# Side-chain swaps in a minibinder against Pam3 plug gp18

The target was a cyanophage baseplate Pam3 plug gp18 domain-containing protein from Acetobacteraceae.

Target sequence, possibly a single domain: MADLFTFQPDPQSLPPFQFQTSFAEGLRSLSFYWNAAGERWYMNIQDSTGTTLLYAPLIASPVGYDINLIRSISSSSLIYREANQVFEVTV

Starting binder sequence: PSEETLRELERRLRKFAKEIAKEKDPKKLIKAGKKFIREVLAGFFPNNPEKYEEHARILNRVVEKEKPKSPLELVEMLLILLENFAPDQ

The predicted pose of the binder on its target:
Amino acid sequence: MADLFTFQPDPQSLPPFQFQTSFAEGLRSLSFYWNAAGERWYMNIQDSTGTTLLYAPLIASPVGYDINLIRSISSSSLIYREANQVFEVTV
Amino acid sequence: PSEETLRELERRLRKFAKEIAKEKDPKKLIKAGKKFIREVLAGFFPNNPEKYEEHARILNRVVEKEKPKSPLELVEMLLILLENFAPDQ
Repeated sequence: MADLFTFQPDPQSLPPFQFQTSFAEGLRSLSFYWNAAGERWYMNIQDSTGTTLLYAPLIASPVGYDINLIRSISSSSLIYREANQVFEVTV
Repeated sequence: PSEETLRELERRLRKFAKEIAKEKDPKKLIKAGKKFIREVLAGFFPNNPEKYEEHARILNRVVEKEKPKSPLELVEMLLILLENFAPDQ
């Protein structure tokens, strides 16, 4: 069962966009920041102690093709569905 | 994917990062990224040209759409992309 978190990117929105969810490894805090030089969002994923586990560019999955953003730090998946403007978290 | 495959990917990415560290032209960054993707995927799928070509086409399109503007951004992006397609052993 996937948990869904709406994200409609707007660089003028009050930062940061944040949510908390559980990966298989435990509770995680996800924050998203606009990088003006790259003109793209970056994601910062922290564990419960505030330690950054991943700081990386947000990459959208094209229709019909899944790009798991967290393969390096989790057995769970995090996918951003550009067409629906939603994150899908599968534990 | 196997630990050996991920270690090799990280090794190739570090070498690639040094090769492009001073590149400032976004068009050249995208071109270099697409070439790197094909080189890595050829190693992932040496005997499956259909899967190699399918993944190369998709990943090259993602890089073109995302348009990384710096070497660091490109390398970070390539790691995420290529870990997704590393074969399990």

Nothing was measured in the laboratory; all structures and effects on binding are computed predictions.

## Trial 1: I80Y and L81W

The predicted effect of I80Y with L81W was much weaker binding than that of the starting design, which remained the reference. In helix 4, the binder's Ile80 had rested against target Ile59 and Leu69, and its Leu81 against target Ile59 and Ile67. The variant could not be placed reliably on the target, so its contacts were uncertain. Two large rings may have been too much for this aliphatic patch.

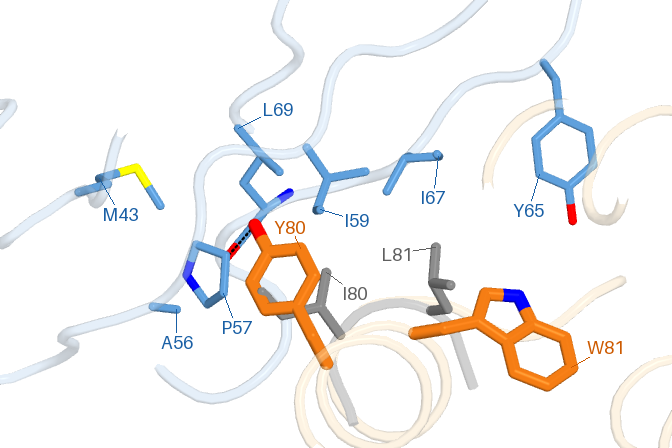
I80Y and L81W near target Ile59, Ile67 and Leu69, with old side chains in gray, new ones in orange and target residues in blue. Throughout, dashed lines are the polar contacts of just the one model drawn; some don't hold up in repeat predictions, and the text doesn't count them.

## Trial 2: E66F

The E66F variant was expected to bind on par with the reference and was not kept. Binder Glu66, in helix 3, had formed a salt bridge with target Arg40 and a hydrogen bond to the backbone of target Ala60. Phenylalanine lost both but still lay against target Arg40 and Ile59 and also reached Pro57, so nonpolar contact may have offset the polar losses.

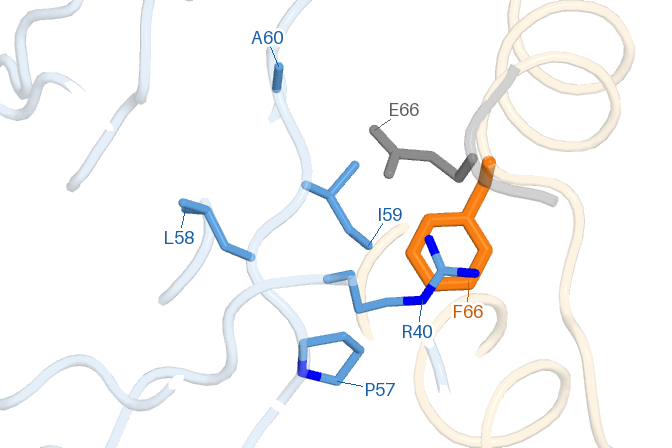
E66F beside target Arg40, Pro57, Ile59 and Ala60.

## Trial 3: F85A

Relative to the reference, F85A greatly strengthened the modelled association, and the variant became the new reference. Binder Phe85, in helix 4, had leaned on target Tyr65, whereas alanine only grazed that residue and target Arg71. Binder His55 now packed against target Tyr65 and binder Glu76 against target Tyr42, although the binder's Glu66 and Glu73 lost some packing. Perhaps the phenyl ring had kept the helices from settling well.

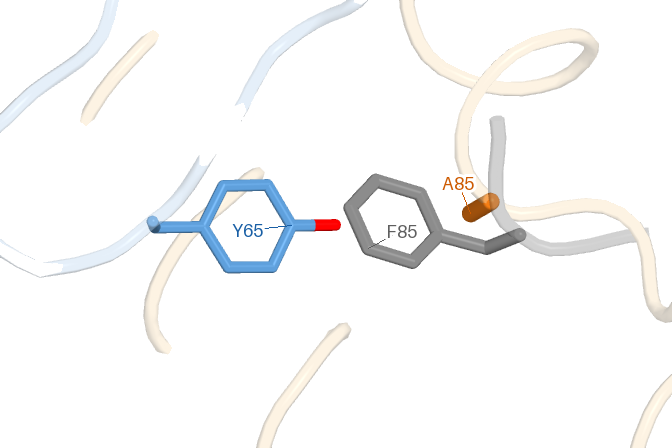
F85A beside target Tyr65.

## Trial 4: P1S and K18R

With P1S and K18R, the binder ranked alongside the reference in predicted binding, and neither swap was kept. Its N-terminal Pro1 had touched target Arg71, while serine found no lasting partner. Binder position 18, in helix 1, made no steady contact as lysine or arginine. The terminal contact appeared dispensable.

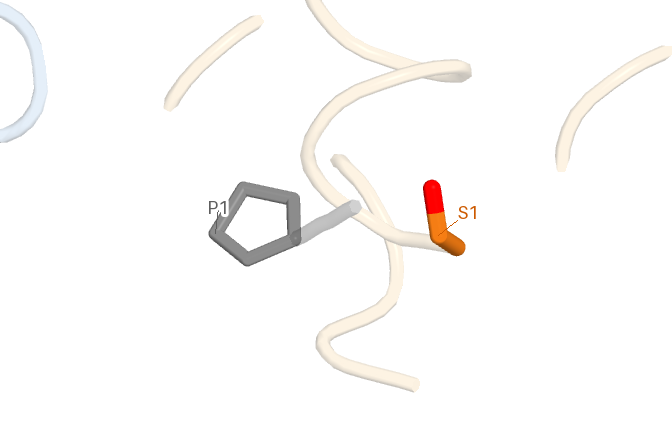
P1S, with the old binder laid onto the new pose and no target residue near enough to draw.

## Trial 5: K15E and A32L

The variant carrying K15E and A32L was predicted to bind about as strongly as the reference, which stayed in place. These binder positions, in helices 1 and 2, had no stable target contact before or after, which probably explains why even a charge reversal mattered little.

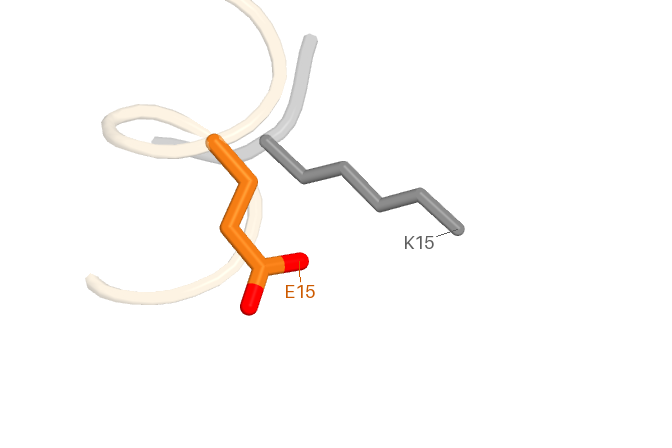
K15E, with no target residue close enough to show.

## Trial 6: N84L and A86D

In computed binding, the variant with N84L and A86D was severely impaired, and it was discarded. Binder Asn84, in helix 4, had hydrogen-bonded to the backbone of target Asp66 and Asn68. Leucine lay against target Ile67 and Asn68, but its side chain cannot make such bonds.

Binder position 86 traded a backbone hydrogen bond to target Arg71 for a salt bridge, while binder Asp88 lost its own bridge to that arginine. Leaving target backbone groups without partners was a plausible cost, but neither swap was tested alone.

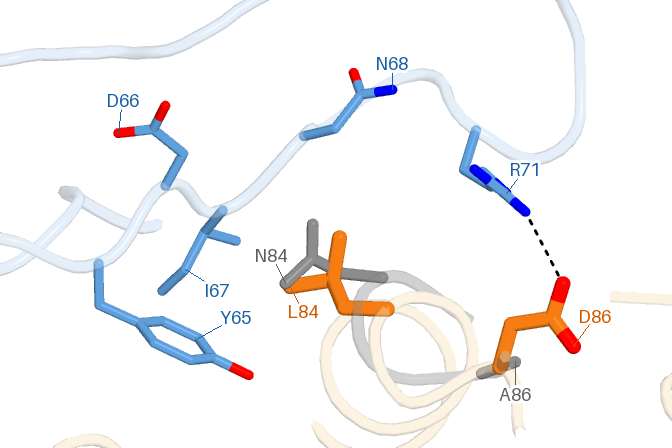
N84L and A86D near target Asp66, Ile67, Asn68 and Arg71.

## Trial 7: E76M and P87A

The predicted effect of E76M with P87A was stronger binding, and both helix 4 swaps entered the reference. Binder Glu76 had hydrogen-bonded to target Tyr42 and packed against it and target Pro57. Methionine kept only the packing, and binder Glu66 and Glu73 regained theirs against target Arg40. Binder residue 87 merely brushed target Arg71 in either form.

Methionine may suit the tyrosine and proline rings better than a carboxylate does, and alanine generally suits a helix better than proline. Either swap, or both, could have produced the gain.

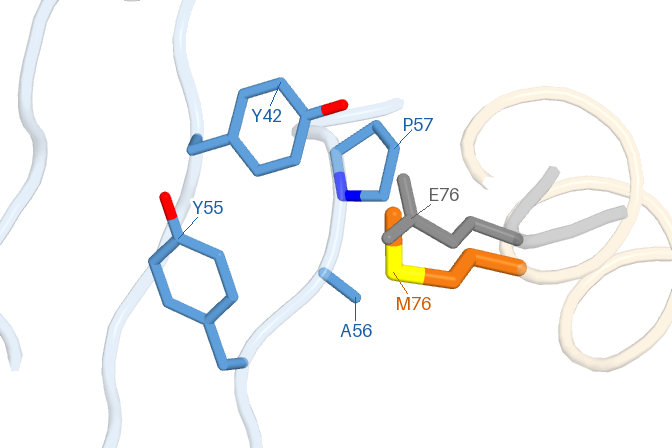
E76M beside target Tyr42 and Pro57.

## Trial 8: M76L

The M76L variant was expected to match the reference in binding, so methionine stayed. Leucine held on to target Pro57 but no longer reached Tyr42, suggesting that a shorter nonpolar side chain was enough here.

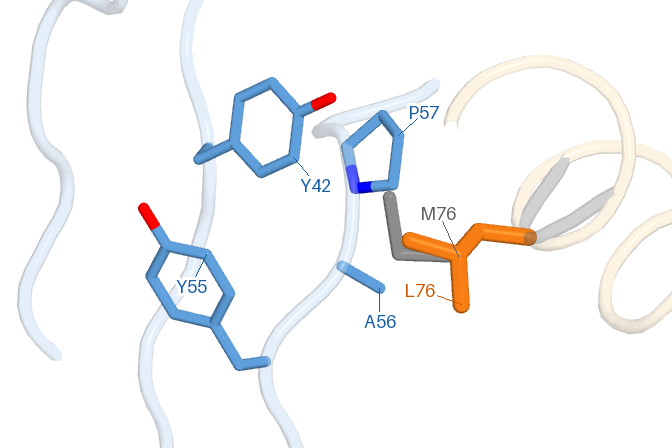
M76L beside target Tyr42 and Pro57.

## Trial 9: M77E

Relative to the reference, M77E did not appreciably alter the modelled association and was not adopted. Binder Met77, in helix 4, had lain across target Arg40, Pro57 and Ile59. Glutamate gave up the proline contact and formed a salt bridge with the arginine, as did binder Glu73. Contacts lost by binder Val62 and Glu66 may have cancelled the benefit.

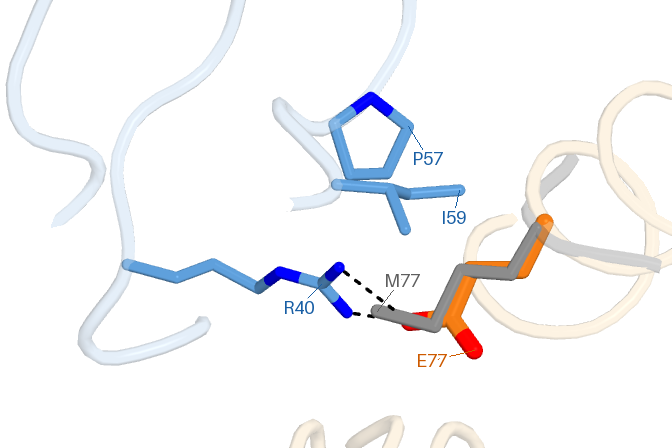
M77E among target Arg40, Pro57 and Ile59.

## Trial 10: A87W

With A87W, the binder ranked level with the reference in predicted binding, and alanine was retained. Tryptophan, near the end of helix 4, rested against target Arg71, which alanine had scarcely reached. Extra contact with this long, flexible side chain seemed to be worth little.

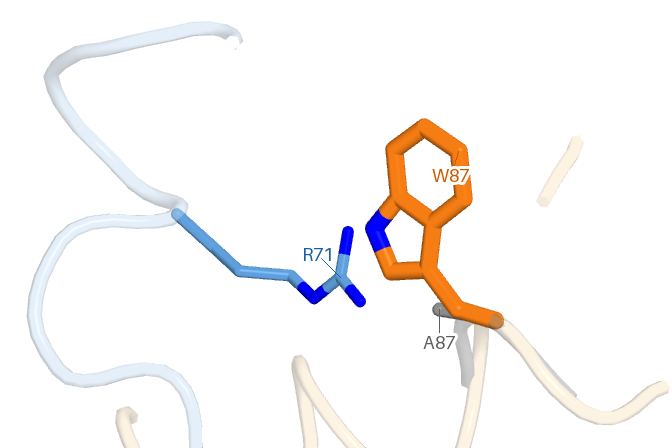
A87W beside target Arg71.

## Trial 11: N48S

The N48S variant was computed to bind about as strongly as the reference and was set aside. Neither asparagine nor serine in this binder loop engaged the target steadily, consistent with a neutral exchange of polar residues.

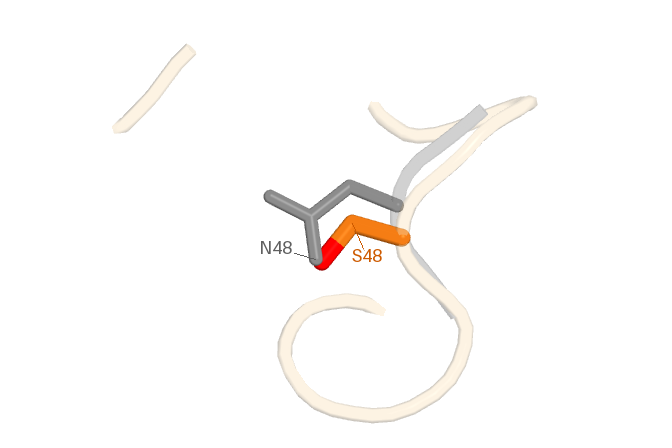
N48S, with no target residue within drawing range.

## Trial 12: M77H

In predicted binding, the M77H variant was essentially unchanged, and the reference stood. Histidine preserved methionine's contacts with target Arg40, Pro57 and Ile59 and added a hydrogen bond to the arginine. Binder Glu66 lost its backbone hydrogen bond to that same residue, so one bond may simply have replaced another.

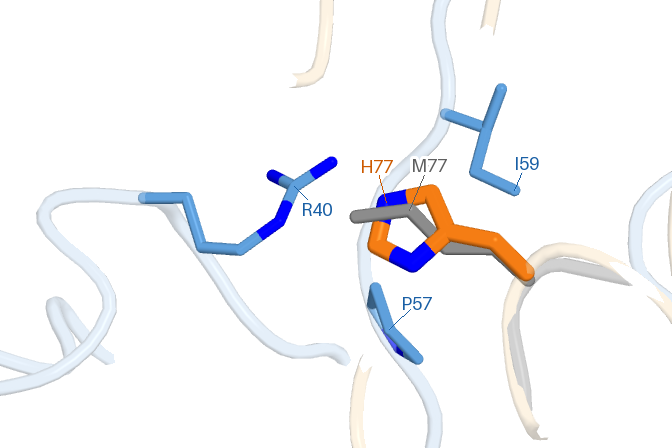
M77H among target Arg40, Pro57 and Ile59.

## Trial 13: I80Y

The modelled effect of I80Y alone was weaker binding, so isoleucine stayed. Tyrosine maintained the contacts with target Ile59 and Leu69, reached Ala56 and hydrogen-bonded to the backbone of Pro57. These gains did not explain the decline; possibly the rigid, polar-tipped ring fitted the patch less well than isoleucine. The result suggested that I80Y contributed to the loss in trial 1, although the reference had since changed.

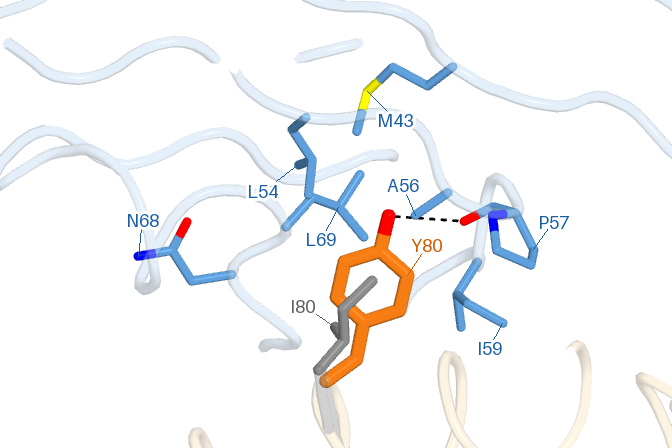
I80Y near target Ala56, Pro57, Ile59 and Leu69.

## Trial 14: H55W

The H55W variant was expected to show binding comparable to that of the reference and was not kept. Binder His55, in helix 3, had both packed against and hydrogen-bonded to target Tyr65. Tryptophan made no persistent contact, and binder Leu59 also lost touch with that tyrosine. A new hydrogen bond to it from binder Arg57 may have compensated.

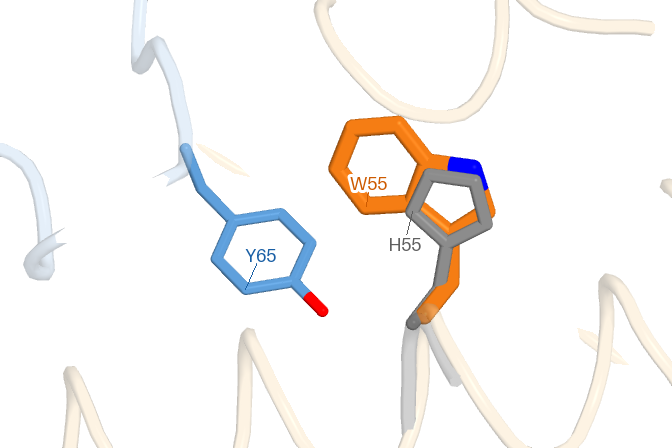
H55W near target Tyr65.

## Trial 15: E66D and K69Y

Relative to the reference, E66D with K69Y left the computed association much the same, and neither was adopted. The binder's shorter Asp66 kept only the backbone hydrogen bond to target Arg40, losing the salt bridge, the packing and the bond to target Ala60. In the adjoining binder loop, Tyr69 covered target Ala37 and Gly38, where lysine had met only Gly38. That contact and a new salt bridge from binder Glu73 to target Arg40 may have balanced the losses.

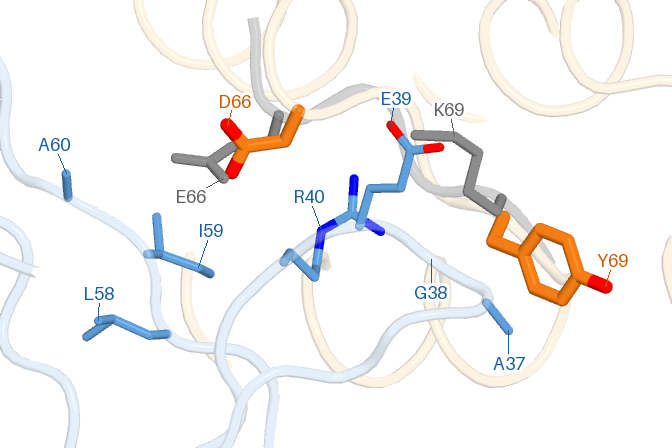
E66D and K69Y near target Ala37, Gly38, Arg40 and Ala60.

## Trial 16: M77W

With M77W, the binder ranked below the reference in predicted binding, and the swap was dropped. Like methionine, tryptophan contacted target Arg40, Pro57 and Ile59. However, binder Val62 lost its packing against target Pro62, as did binder Glu66 against target Arg40 and Ile59, while new polar contacts formed nearby. The bulky indole may have crowded helix 3, though the neutral M77E had caused some of the same losses.

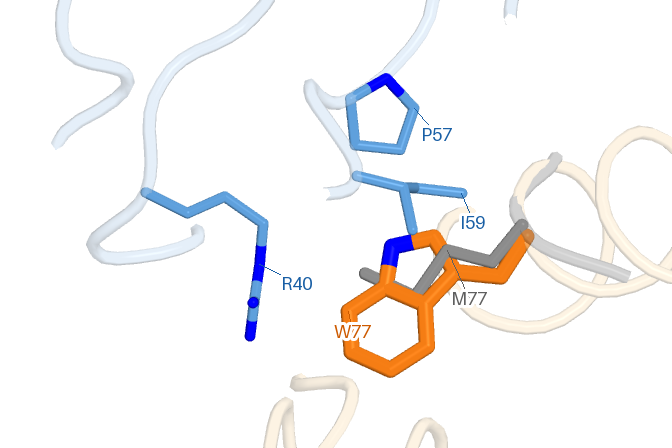
M77W among target Arg40, Pro57 and Ile59.

## Trial 17: K65L and N84S

The variant with K65L and N84S was predicted to bind about as well as the reference and was not carried forward. In helix 3, binder Leu65 lost the salt bridge that lysine had made with target Glu82. Binder Ser84 gave up a hydrogen bond to target Arg71 but preserved the packing against target Ile67 and Asn68 and the bond to the latter's backbone. Leucine had lacked that bond in trial 6, hinting that it mattered, although both trials included a second swap.

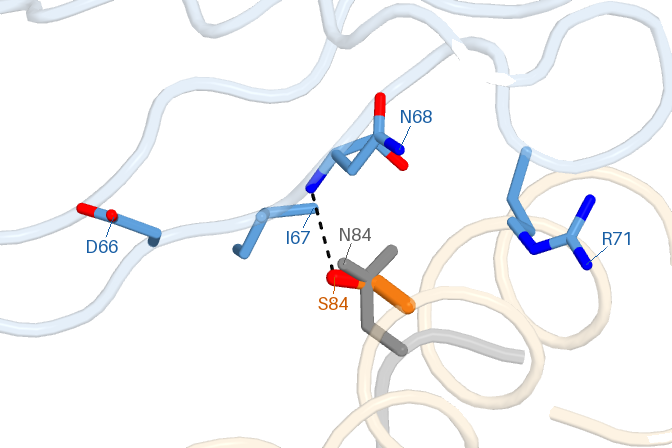
N84S near target Ile67, Asn68 and Arg71.

## Trial 18: I58V and M77L

In modelled binding, the variant with I58V and M77L was effectively unchanged, and the reference was retained. Binder Val58, in helix 3, met target Tyr65 as isoleucine had. Binder Leu77 lost contact with target Arg40 but still covered Pro57 and Ile59. These similar nonpolar side chains apparently preserved enough packing.

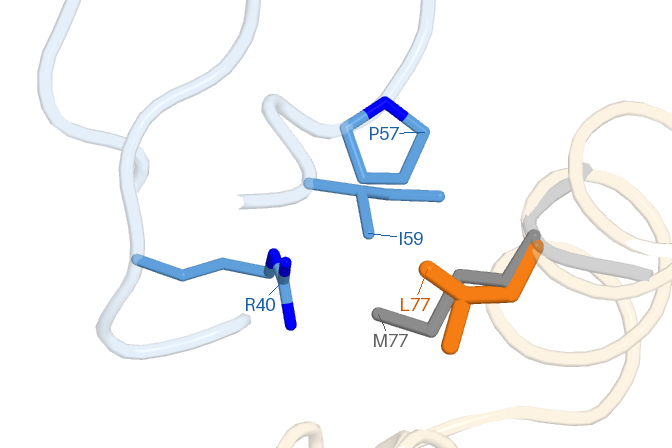
M77L near target Arg40, Pro57 and Ile59.

## The final design and what the target favors

The best design carried F85A, E76M and P87A and was predicted to bind far better than the starting design, with a confidently modelled interface.

Final binder sequence: PSEETLRELERRLRKFAKEIAKEKDPKKLIKAGKKFIREVLAGFFPNNPEKYEEHARILNRVVEKEKPKSPLELVMMLLILLENAAADQ

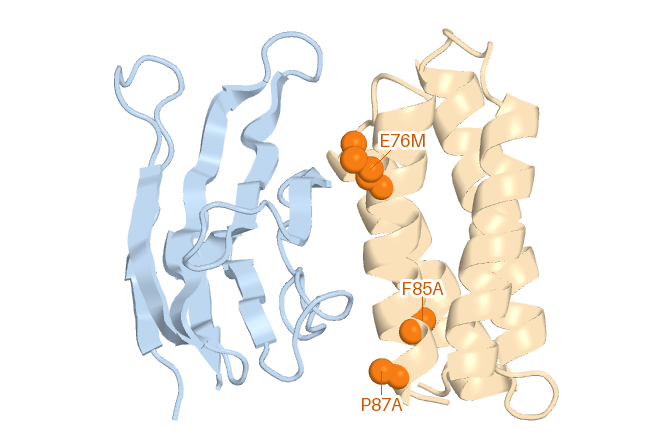
The final complex, with the target in pale blue, the binder in pale orange and side chains that differ from the start as orange spheres.

The predictions favored moderately sized nonpolar side chains along binder helix 4, with Ile80 and Leu81 covering target Ile59, Ile67 and Leu69, and methionine or leucine at position 76 meeting target Pro57. Binder position 77, facing both nonpolar residues and Arg40 on the target, accepted methionine, leucine, histidine or glutamate. Alanine was strongly preferred to phenylalanine at binder position 85, the only gain traced to a single swap. At position 84, the results were consistent with a need for asparagine, serine or a similar partner for the backbone of target Asn68.

Binder helix 3 completed the interface, with His55, Ile58 and Leu59 around target Tyr65, Val62 against target Pro62 and Ile67, and Glu66 at target Arg40. The swaps tried in this helix were tolerated but brought no predicted gain, as was true of those away from the interface.

The predictions argued against tryptophan at binder position 77, tyrosine at 80 and phenylalanine at 85, and strongly against the pairs I80Y with L81W and N84L with A86D. Overall, they favored side chains that fitted the available space over larger ones that simply touched more of the target.